The target is a type II toxin-antitoxin system RelE/ParE family toxin from Verrucomicrobiota.

Target sequence: MGGSPGPRSSTRMSWLLLVRPRVEQDLAEARDWYEAQVPGLGGDFLDEVAKVMELLATDPGRPPFYYRGFRRVLLRRFPYKVFYRVEGERVIVFRVLHGRRDHPRWLHGSHPHV

Starting minibinder sequence: QSSSFFSKIQEKAEEIAELYERFEQSGDPDAADKFLKIVKRSIKKLEKEFKSEKNTLARFYIKLLLKYLRDLLPEIERKQQ

Folding the sequences together gives this model.
Amino acid sequence: MGGSPGPRSSTRMSWLLLVRPRVEQDLAEARDWYEAQVPGLGGDFLDEVAKVMELLATDPGRPPFYYRGFRRVLLRRFPYKVFYRVEGERVIVFRVLHGRRDHPRWLHGSHPHV
Amino acid sequence: QSSSFFSKIQEKAEEIAELYERFEQSGDPDAADKFLKIVKRSIKKLEKEFKSEKNTLARFYIKLLLKYLRDLLPEIERKQQ
């Protein structure tokens, strides 16, 4: 039943963190928006995303499930969320979105926005 | 601005991760030495790329991969014993 064993490698200390192509666009848009508000703030945003992603690479199972196997973690200084899945020894980030956007539609590969 | 740059970095990362998985399963000390050389060469290439890269998003991706590769080094070295 739901008793599948966890990953074979119990000594694994890090996961390879990968990002889906749309994440490049998500980050660029947020960076540019913050940079237009205050010079340097776009860089601060990216630095915090990097810190969060580095932590996910060491303990990706700690944040709770959010929707259909996706997990979610919030940034501390910015109202953004990181959506990801753990697949074997990889952490795959699907989106980095502002906290008030409709997230389920963009996490469905088979549900184009209507 | 090019998703091909991002894709190239991630393809390298996936290749290295797959080699690491094979190295972990093999237990062969000769494989460890070869893999360690590959990782060190990759780190050198990415450090050079990082120094010349001006795009903050590209620098972000390079930093993440460098962190992963640098964290692999002690794991590989431990297994060479």
């Amino acid at each position: 039943m739901g008793g599948s064993p966890g990953p074979r490698s119990s000594t694994r200390m890090s996961w390879l963190l990968l990002v889906r192509p749309r994440v490049e666009q998500d980050l660029a848009e947020a960076r540019d928006w913050y940079e237009a508000q205050v010079p340097g703030l776009g860089g601060d945003f990216l630095d915090e995303v990097a810190k969060v992603m580095e932590l996910l690479a060491t303990d990706p199972g700690r944040p709770p499930f959010y929707y259909r196997g996706f997990r979610r973690v919030l940034l501390r200084r910015f109202p953004y969320k990181v959506f990801y899945r753990v697949e074997g020894e990889r952490v795959i980030v699907f989106r980095v979105l502002h906290g008030r956007r409709d997230h389920p539609r963009w996490l469905h590969g088979s549900h184009p926005h209507v | 601005q090019s998703s091909s740059f991002f894709s190239k970095i991630q393809e390298k990362a996936e290749e290295i991760a797959e080699l690491y998985e094979r190295f972990e399963q093999s237990g062969d000390p000769d494989a460890a030495d070869k893999f360690l050389k590959i990782v060190k060469r990759s780190i050198k290439k990415l450090e050079k790329e990082f120094k010349s890269e001006k795009n903050t998003l590209a620098r972000f991706y390079i930093k993440l991969l460098l962190k992963y590769l640098r964290d692999l080094l002690p794991e590989i070295e431990r297994k060479q014993q």

All structures and binding effects described here came from prediction, and none was measured.

The binder was first changed by p.Leu57Trp, with no net effect on predicted binding. Leu57, in the binder's third helix, had rested against target Glu24 and Leu27. Tryptophan kept Leu27 and reached Val49, Ala50 and Met53, but the binder shifted, and its Phe60 lost contact with Leu27 and Val49. The larger ring seemed to trade one set of hydrophobic contacts for another, and the starting design remained the parent sequence.

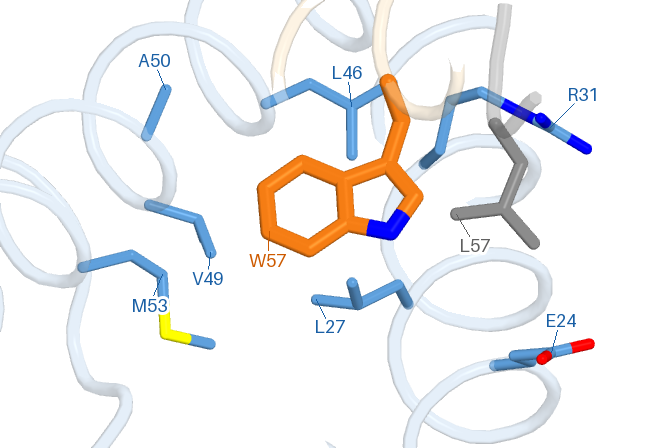
Close-up of p.Leu57Trp, with the old side chain in gray, the new one in orange and target residues, including Leu27, Val49, Ala50 and Met53, in blue. Only one of the repeated predictions is pictured each time, with dashes for its possible hydrogen bonds; the text counts only contacts that most of the models share.

With p.Ala13Arg+p.Asn55Arg, the binder was expected to bind far less tightly. Ala13, in the first helix, had sat against target Leu16, while Asn55, in a loop, only grazed target Arg31. The variant could not be placed reliably on the target. A long, charged residue might have crowded Leu16, or Arg55 might have repelled Arg31, but this design could not separate the two.

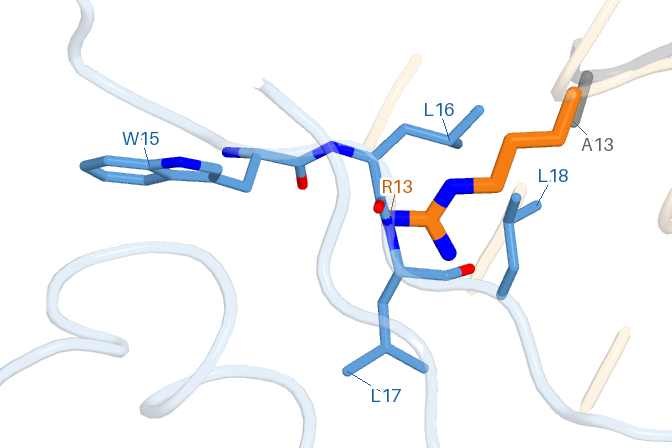
Close-up of p.Ala13Arg, laid onto the parent's pose, with target Trp15, Leu16, Leu17 and Leu18.

The p.Ala13Val variant came next, and the predicted verdict was an impaired binder. Valine touched target Leu16 just as alanine had, so the contacts alone did not explain the loss. Its branched side chain is bulkier and less comfortable in a helix, and either property could have counted against it.

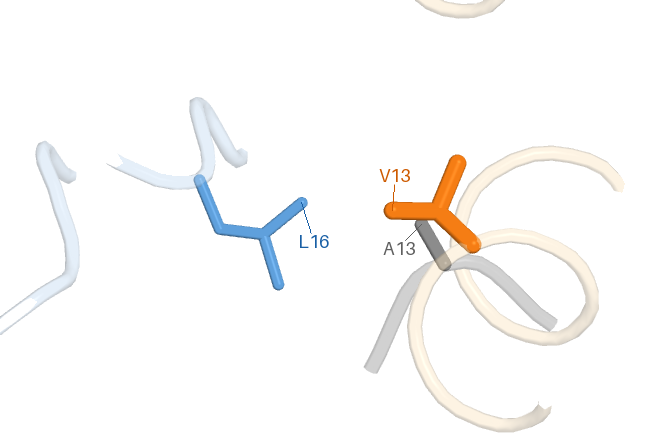
Close-up of p.Ala13Val with target Leu16.

Relative to the parent sequence, p.Glu21Ser made the predicted interaction neither stronger nor weaker. Glu21, in the binder's first helix, had formed a salt bridge with target Arg90 while lying near the like charge of Glu89. Serine merely brushed Glu89. Removing an attraction and a repulsion together plausibly cancelled out, and the mutation was not kept.

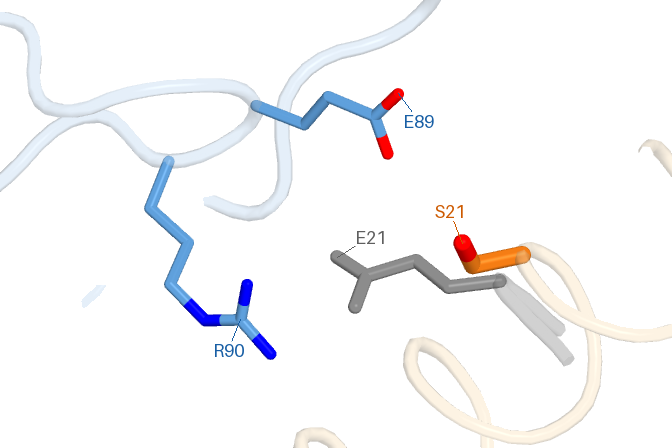
Close-up of p.Glu21Ser with target Glu89 and Arg90.

Changing the binder by p.Asp71Glu enhanced predicted binding. Aspartate, in the third helix, had hardly reached target Ser14. Glutamate, one methylene longer, lay against Met13 and hydrogen-bonded to both the backbone and the side chain of Ser14, so the same charge apparently worked better with more reach into this target loop. The pose also shifted: binder Ser4 and the Phe5 backbone gained hydrogen bonds to target Glu24, while binder Thr56 lost its bond to Arg31. This design became the parent sequence.

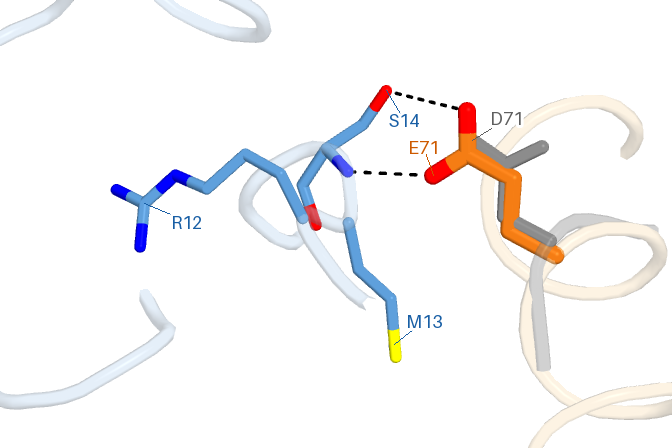
Close-up of p.Asp71Glu, with the old binder laid onto the new pose, showing target Arg12, Met13 and Ser14.

With p.Tyr68Lys, the binder was expected to bind much less tightly. Tyr68, in the third helix, had laid its ring against target Trp15 and Leu16. Lysine left both for a hydrogen bond to the backbone of target Ala57, and the binder moved. A flexible, charged chain was probably a poor substitute for a broad aromatic face against these hydrophobic residues.

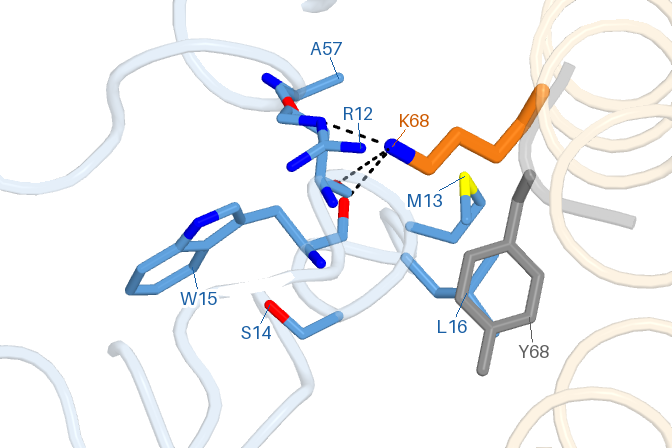
Close-up of p.Tyr68Lys with target residues including Trp15, Leu16 and Ala57.

For p.Leu64Val+p.Glu75Gln, both in the third helix, the prediction was an impaired binder. Leu64 had touched target Met53, whereas the shorter valine touched Leu17. Gln75 kept glutamate's contact with target Met13 but lacked its charge. Altered packing, the missing charge or both could have been responsible.

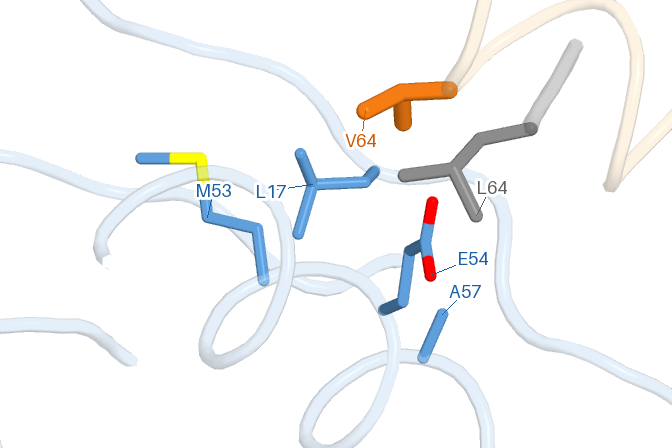
Close-up of p.Leu64Val with target Leu17, Met53, Glu54 and Ala57.

Against the parent sequence, p.Phe6Leu made the modelled interaction weaker. From the binder's N-terminal loop, Phe6 had spanned target Val19, Glu24 and Leu27. Leucine retained only Glu24, and the neighboring Phe5 lost its backbone hydrogen bond. Hydrophobicity alone seemed insufficient here, since the smaller side chain did not cover the surface that the ring had.

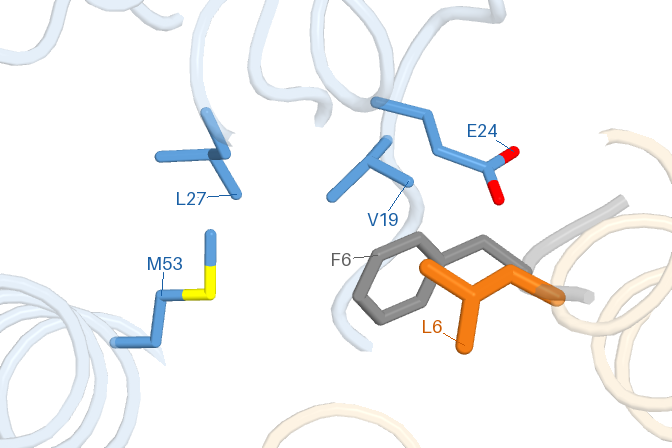
Close-up of p.Phe6Leu with target Val19, Glu24, Leu27 and Met53.

The binder was then changed by p.Tyr68Ala, and a large impairment of predicted binding followed. With the ring that had covered target Trp15 and Leu16 cut back to a methyl group, no dependable pose emerged. Alanine added no charge, so this result and the lysine one together pointed to loss of the tyrosine itself as the likely problem.

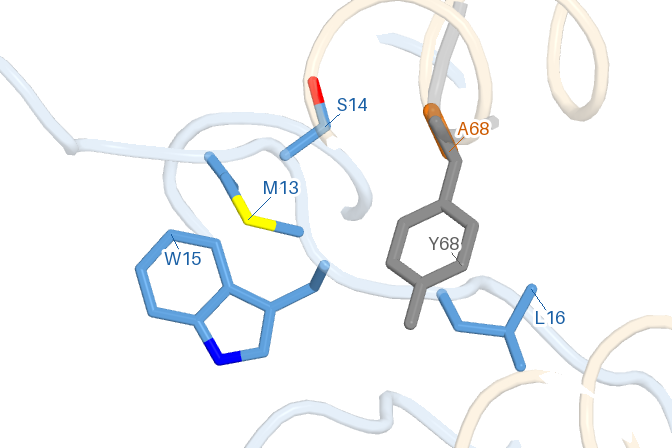
Close-up of p.Tyr68Ala, laid onto the parent's pose, with target Met13, Ser14, Trp15 and Leu16.

With p.Thr56Glu, the binder was expected to bind less tightly. Thr56, in the third helix, had only skimmed target Asp47. Glutamate formed a salt bridge with Arg31 and touched Leu46, but binder Leu57, Phe60 and Tyr61 lost their respective contacts with Ala50, Glu54 and Leu17. The new salt bridge may not have paid for that rearrangement, or for bringing another acid near Asp47.

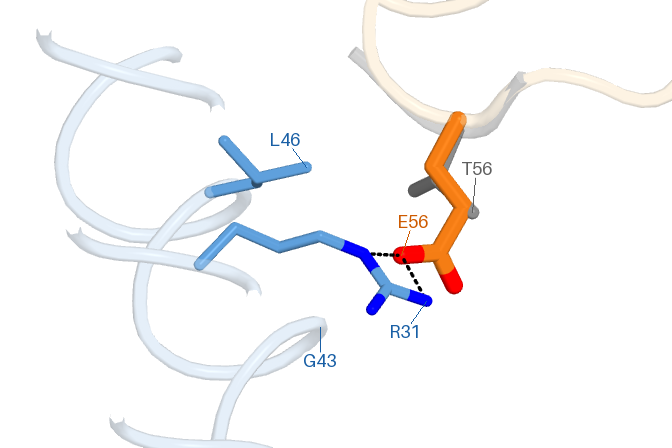
Close-up of p.Thr56Glu, with the old binder laid onto the new pose, showing target Arg31, Gly43 and Leu46.

The computed verdict on p.Glu75Asp was an impaired binder. Glu75 had leaned on target Met13, and the shorter aspartate found no lasting partner. Because the charge was unchanged, reach was the likely difference, as it had been one helical turn away at binder position 71.

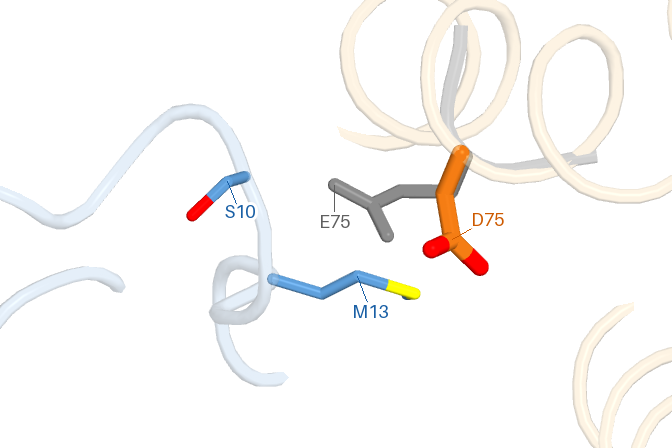
Close-up of p.Glu75Asp, with the old binder laid onto the new pose, showing target Ser10 and Met13.

Compared with the parent sequence, p.Phe5Tyr weakened the predicted interaction. This loop residue of the binder hydrogen-bonded to target Glu24 through its backbone both before and after, and the added hydroxyl gained no partner. Binder Leu57 traded Ala50 for Leu27, as in several other weakened designs, but the local contacts gave no clear cause.

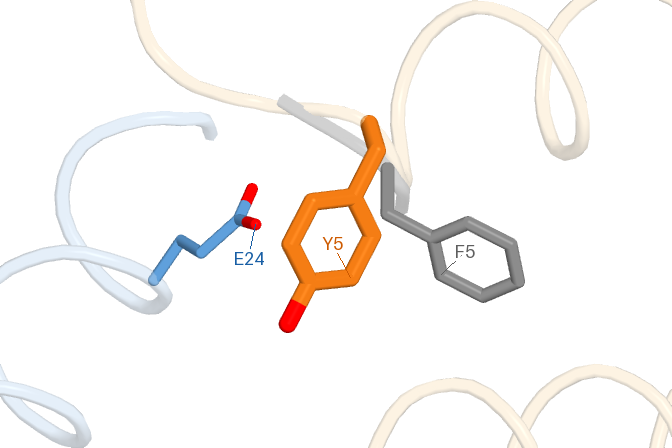
Close-up of p.Phe5Tyr with target Glu24.

Changing the binder by p.Glu14Lys+p.Tyr61His enhanced predicted binding. In the first helix, Lys14 lay against target Leu18 as glutamate had, despite the reversed charge. In the third, His61 preserved tyrosine's hydrogen bond to the backbone of target Leu17, while its smaller ring packed with Met53 instead of Leu17. Binder Phe5 also settled against Leu27, Ala28 and Leu46. That extra hydrophobic contact may have helped, though neither mutation could be credited alone. Both passed into the new parent sequence.

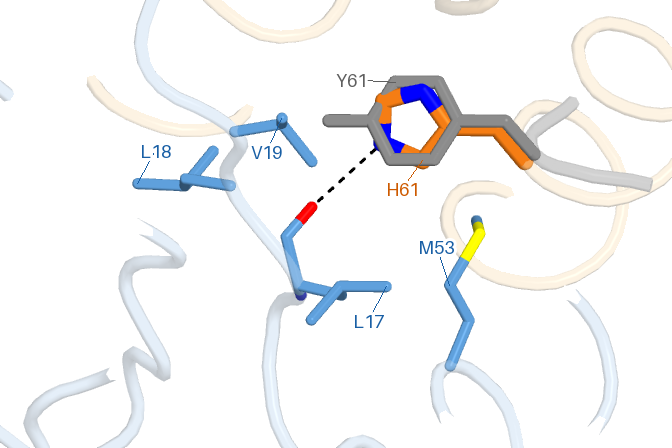
Close-up of p.Tyr61His with target Leu17, Leu18, Val19 and Met53.

With p.Gln10Met, the binder was expected to bind far less tightly. Gln10, in the first helix, had rested on target Leu18 and hydrogen-bonded to the backbone of Val19, on a target strand. Methionine is similar in length but has no amide to make that bond, which may be why the variant could not be positioned with any certainty.

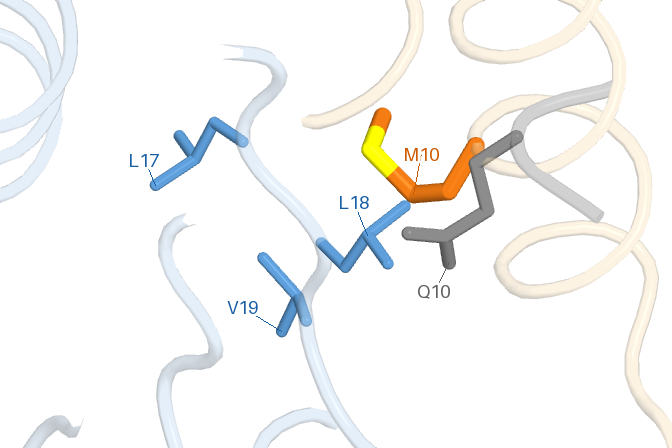
Close-up of p.Gln10Met with target Leu17, Leu18 and Val19.

For p.Gln10Ile, the predicted verdict was a severely impaired binder, again without a trustworthy pose. Isoleucine might have suited target Leu18, but it offered nothing to the Val19 backbone. The site appeared to need a polar group, despite its hydrophobic neighbors.

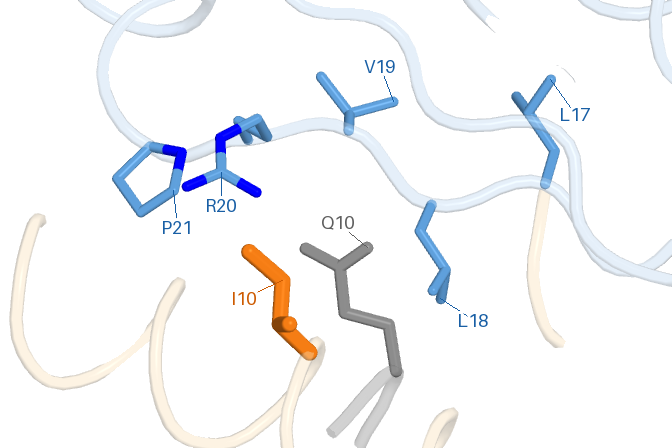
Close-up of p.Gln10Ile with the target stretch from Leu17 to Pro21.

Relative to the parent sequence, p.Glu71Ala made the modelled interaction much weaker. Glu71 had lain against target Met13 and hydrogen-bonded to the Met13 and Ser14 backbones and the Ser14 side chain. Alanine held on to none of these. The binder shifted, and even the distant Phe5 lost Glu24 and Leu27, suggesting that the glutamate helped to fix the whole pose.

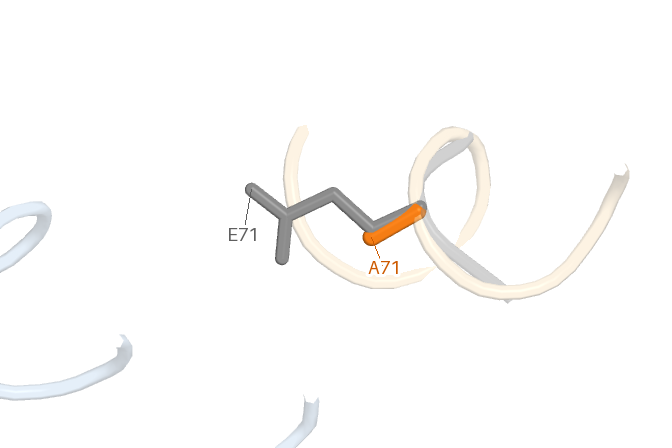
Close-up of p.Glu71Ala, with the old binder laid onto the new pose.

The binder was next changed by p.Thr56Lys, and predicted binding was enhanced. Threonine had no persistent target contact in this parent, whereas lysine reached Asp47 and formed a salt bridge. Unlike the earlier glutamate, it complemented that acid and left the other contacts in place, which probably accounted for the difference. This design became the parent sequence.

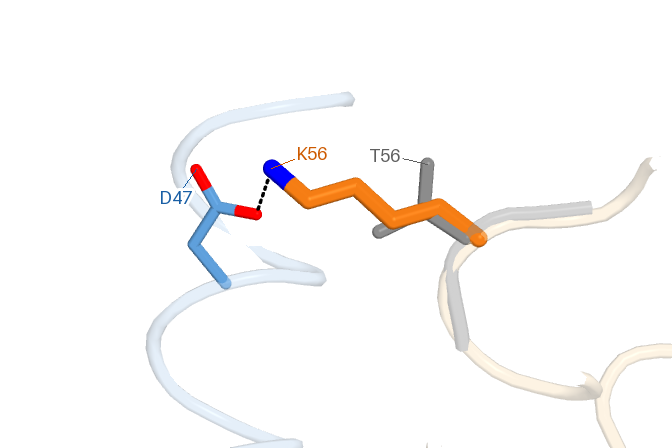
Close-up of p.Thr56Lys with target Asp47.

With p.Gln10Asn, the binder was expected to bind much less tightly. Asparagine kept the hydrogen bond to the target's Val19 backbone and also pressed against that residue, yet binder Phe6, Leu57 and Leu65 lost their respective contacts with Val23, Met53 and Leu16. The shorter side chain may have made the bond at the expense of the surrounding fit. Taken with methionine and isoleucine, it suggested that both glutamine's amide and its length mattered.

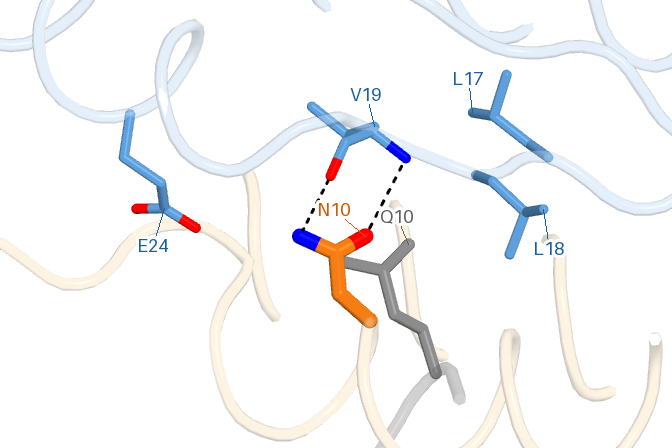
Close-up of p.Gln10Asn with target Leu17, Leu18, Val19 and Glu24.

The predicted verdict on p.Phe60Thr+p.Leu65Asn, both in the third helix, was an impaired binder. Phe60 had covered target Ala50, Met53 and Glu54, of which threonine kept only Ala50. Asn65 stayed against target Leu16 and added a hydrogen bond to the Leu17 backbone, while binder Glu21 lost its salt bridge with Arg90. Reduced hydrophobic coverage was a plausible cause, but the two mutations were not tried separately.

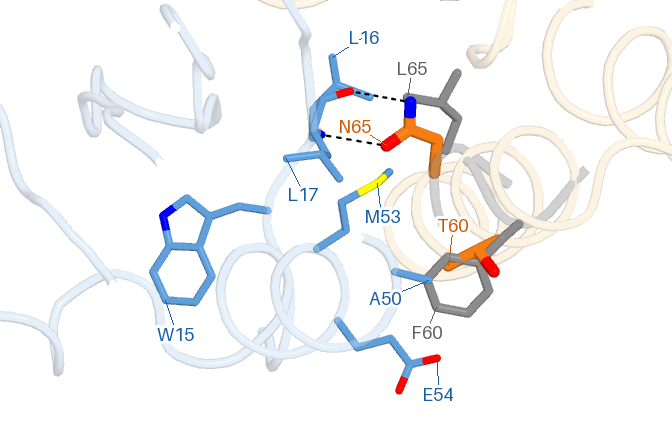
Close-up of p.Phe60Thr+p.Leu65Asn with target Trp15, Leu16, Leu17, Ala50, Met53 and Glu54.

The best design overall carried p.Glu14Lys+p.Thr56Lys+p.Tyr61His+p.Asp71Glu. It was predicted to bind far better than the starting design, and its interface was modelled with confidence.

Final binder sequence: QSSSFFSKIQEKAKEIAELYERFEQSGDPDAADKFLKIVKRSIKKLEKEFKSEKNKLARFHIKLLLKYLRELLPEIERKQQ

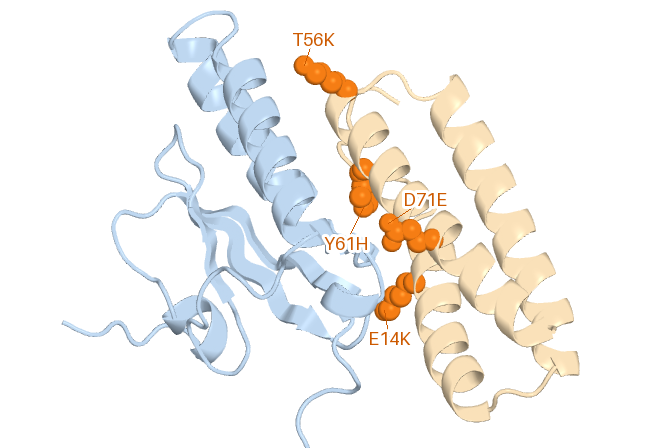
The whole final complex, with the target in pale blue, the binder in pale orange and the side chains that differ from the start as orange spheres.

Across these designs, the predictions favored a binder that combined aromatic cover with polar side chains of the right length. The clearest preferences were for binder Gln10 bonding to the target's Val19 backbone, Tyr68 lying over Trp15 and Leu16, and Glu71 reaching Met13 and Ser14. They also favored phenylalanine at binder positions 5 and 6, against the target helix bearing Glu24 and Leu27, a small alanine at 13 beside Leu16, a lysine at 56 facing Asp47, and the reach of glutamate at 75, which paired with Arg12 in the final model. Binder Leu57, Phe60, His61 and Leu64 gathered around target Met53, although the support for Phe60, His61 and Leu64, like that for Lys14, came only from paired mutations. Tryptophan at 57 and serine at 21 made little difference.

The predictions argued against shortening the side chains at binder positions 10, 71 and 75, making position 10 hydrophobic, removing the rings at 6 and 68, adding a hydroxyl at 5, enlarging position 13 or placing an acid at 56. They favored a new salt bridge when the surrounding packing survived it.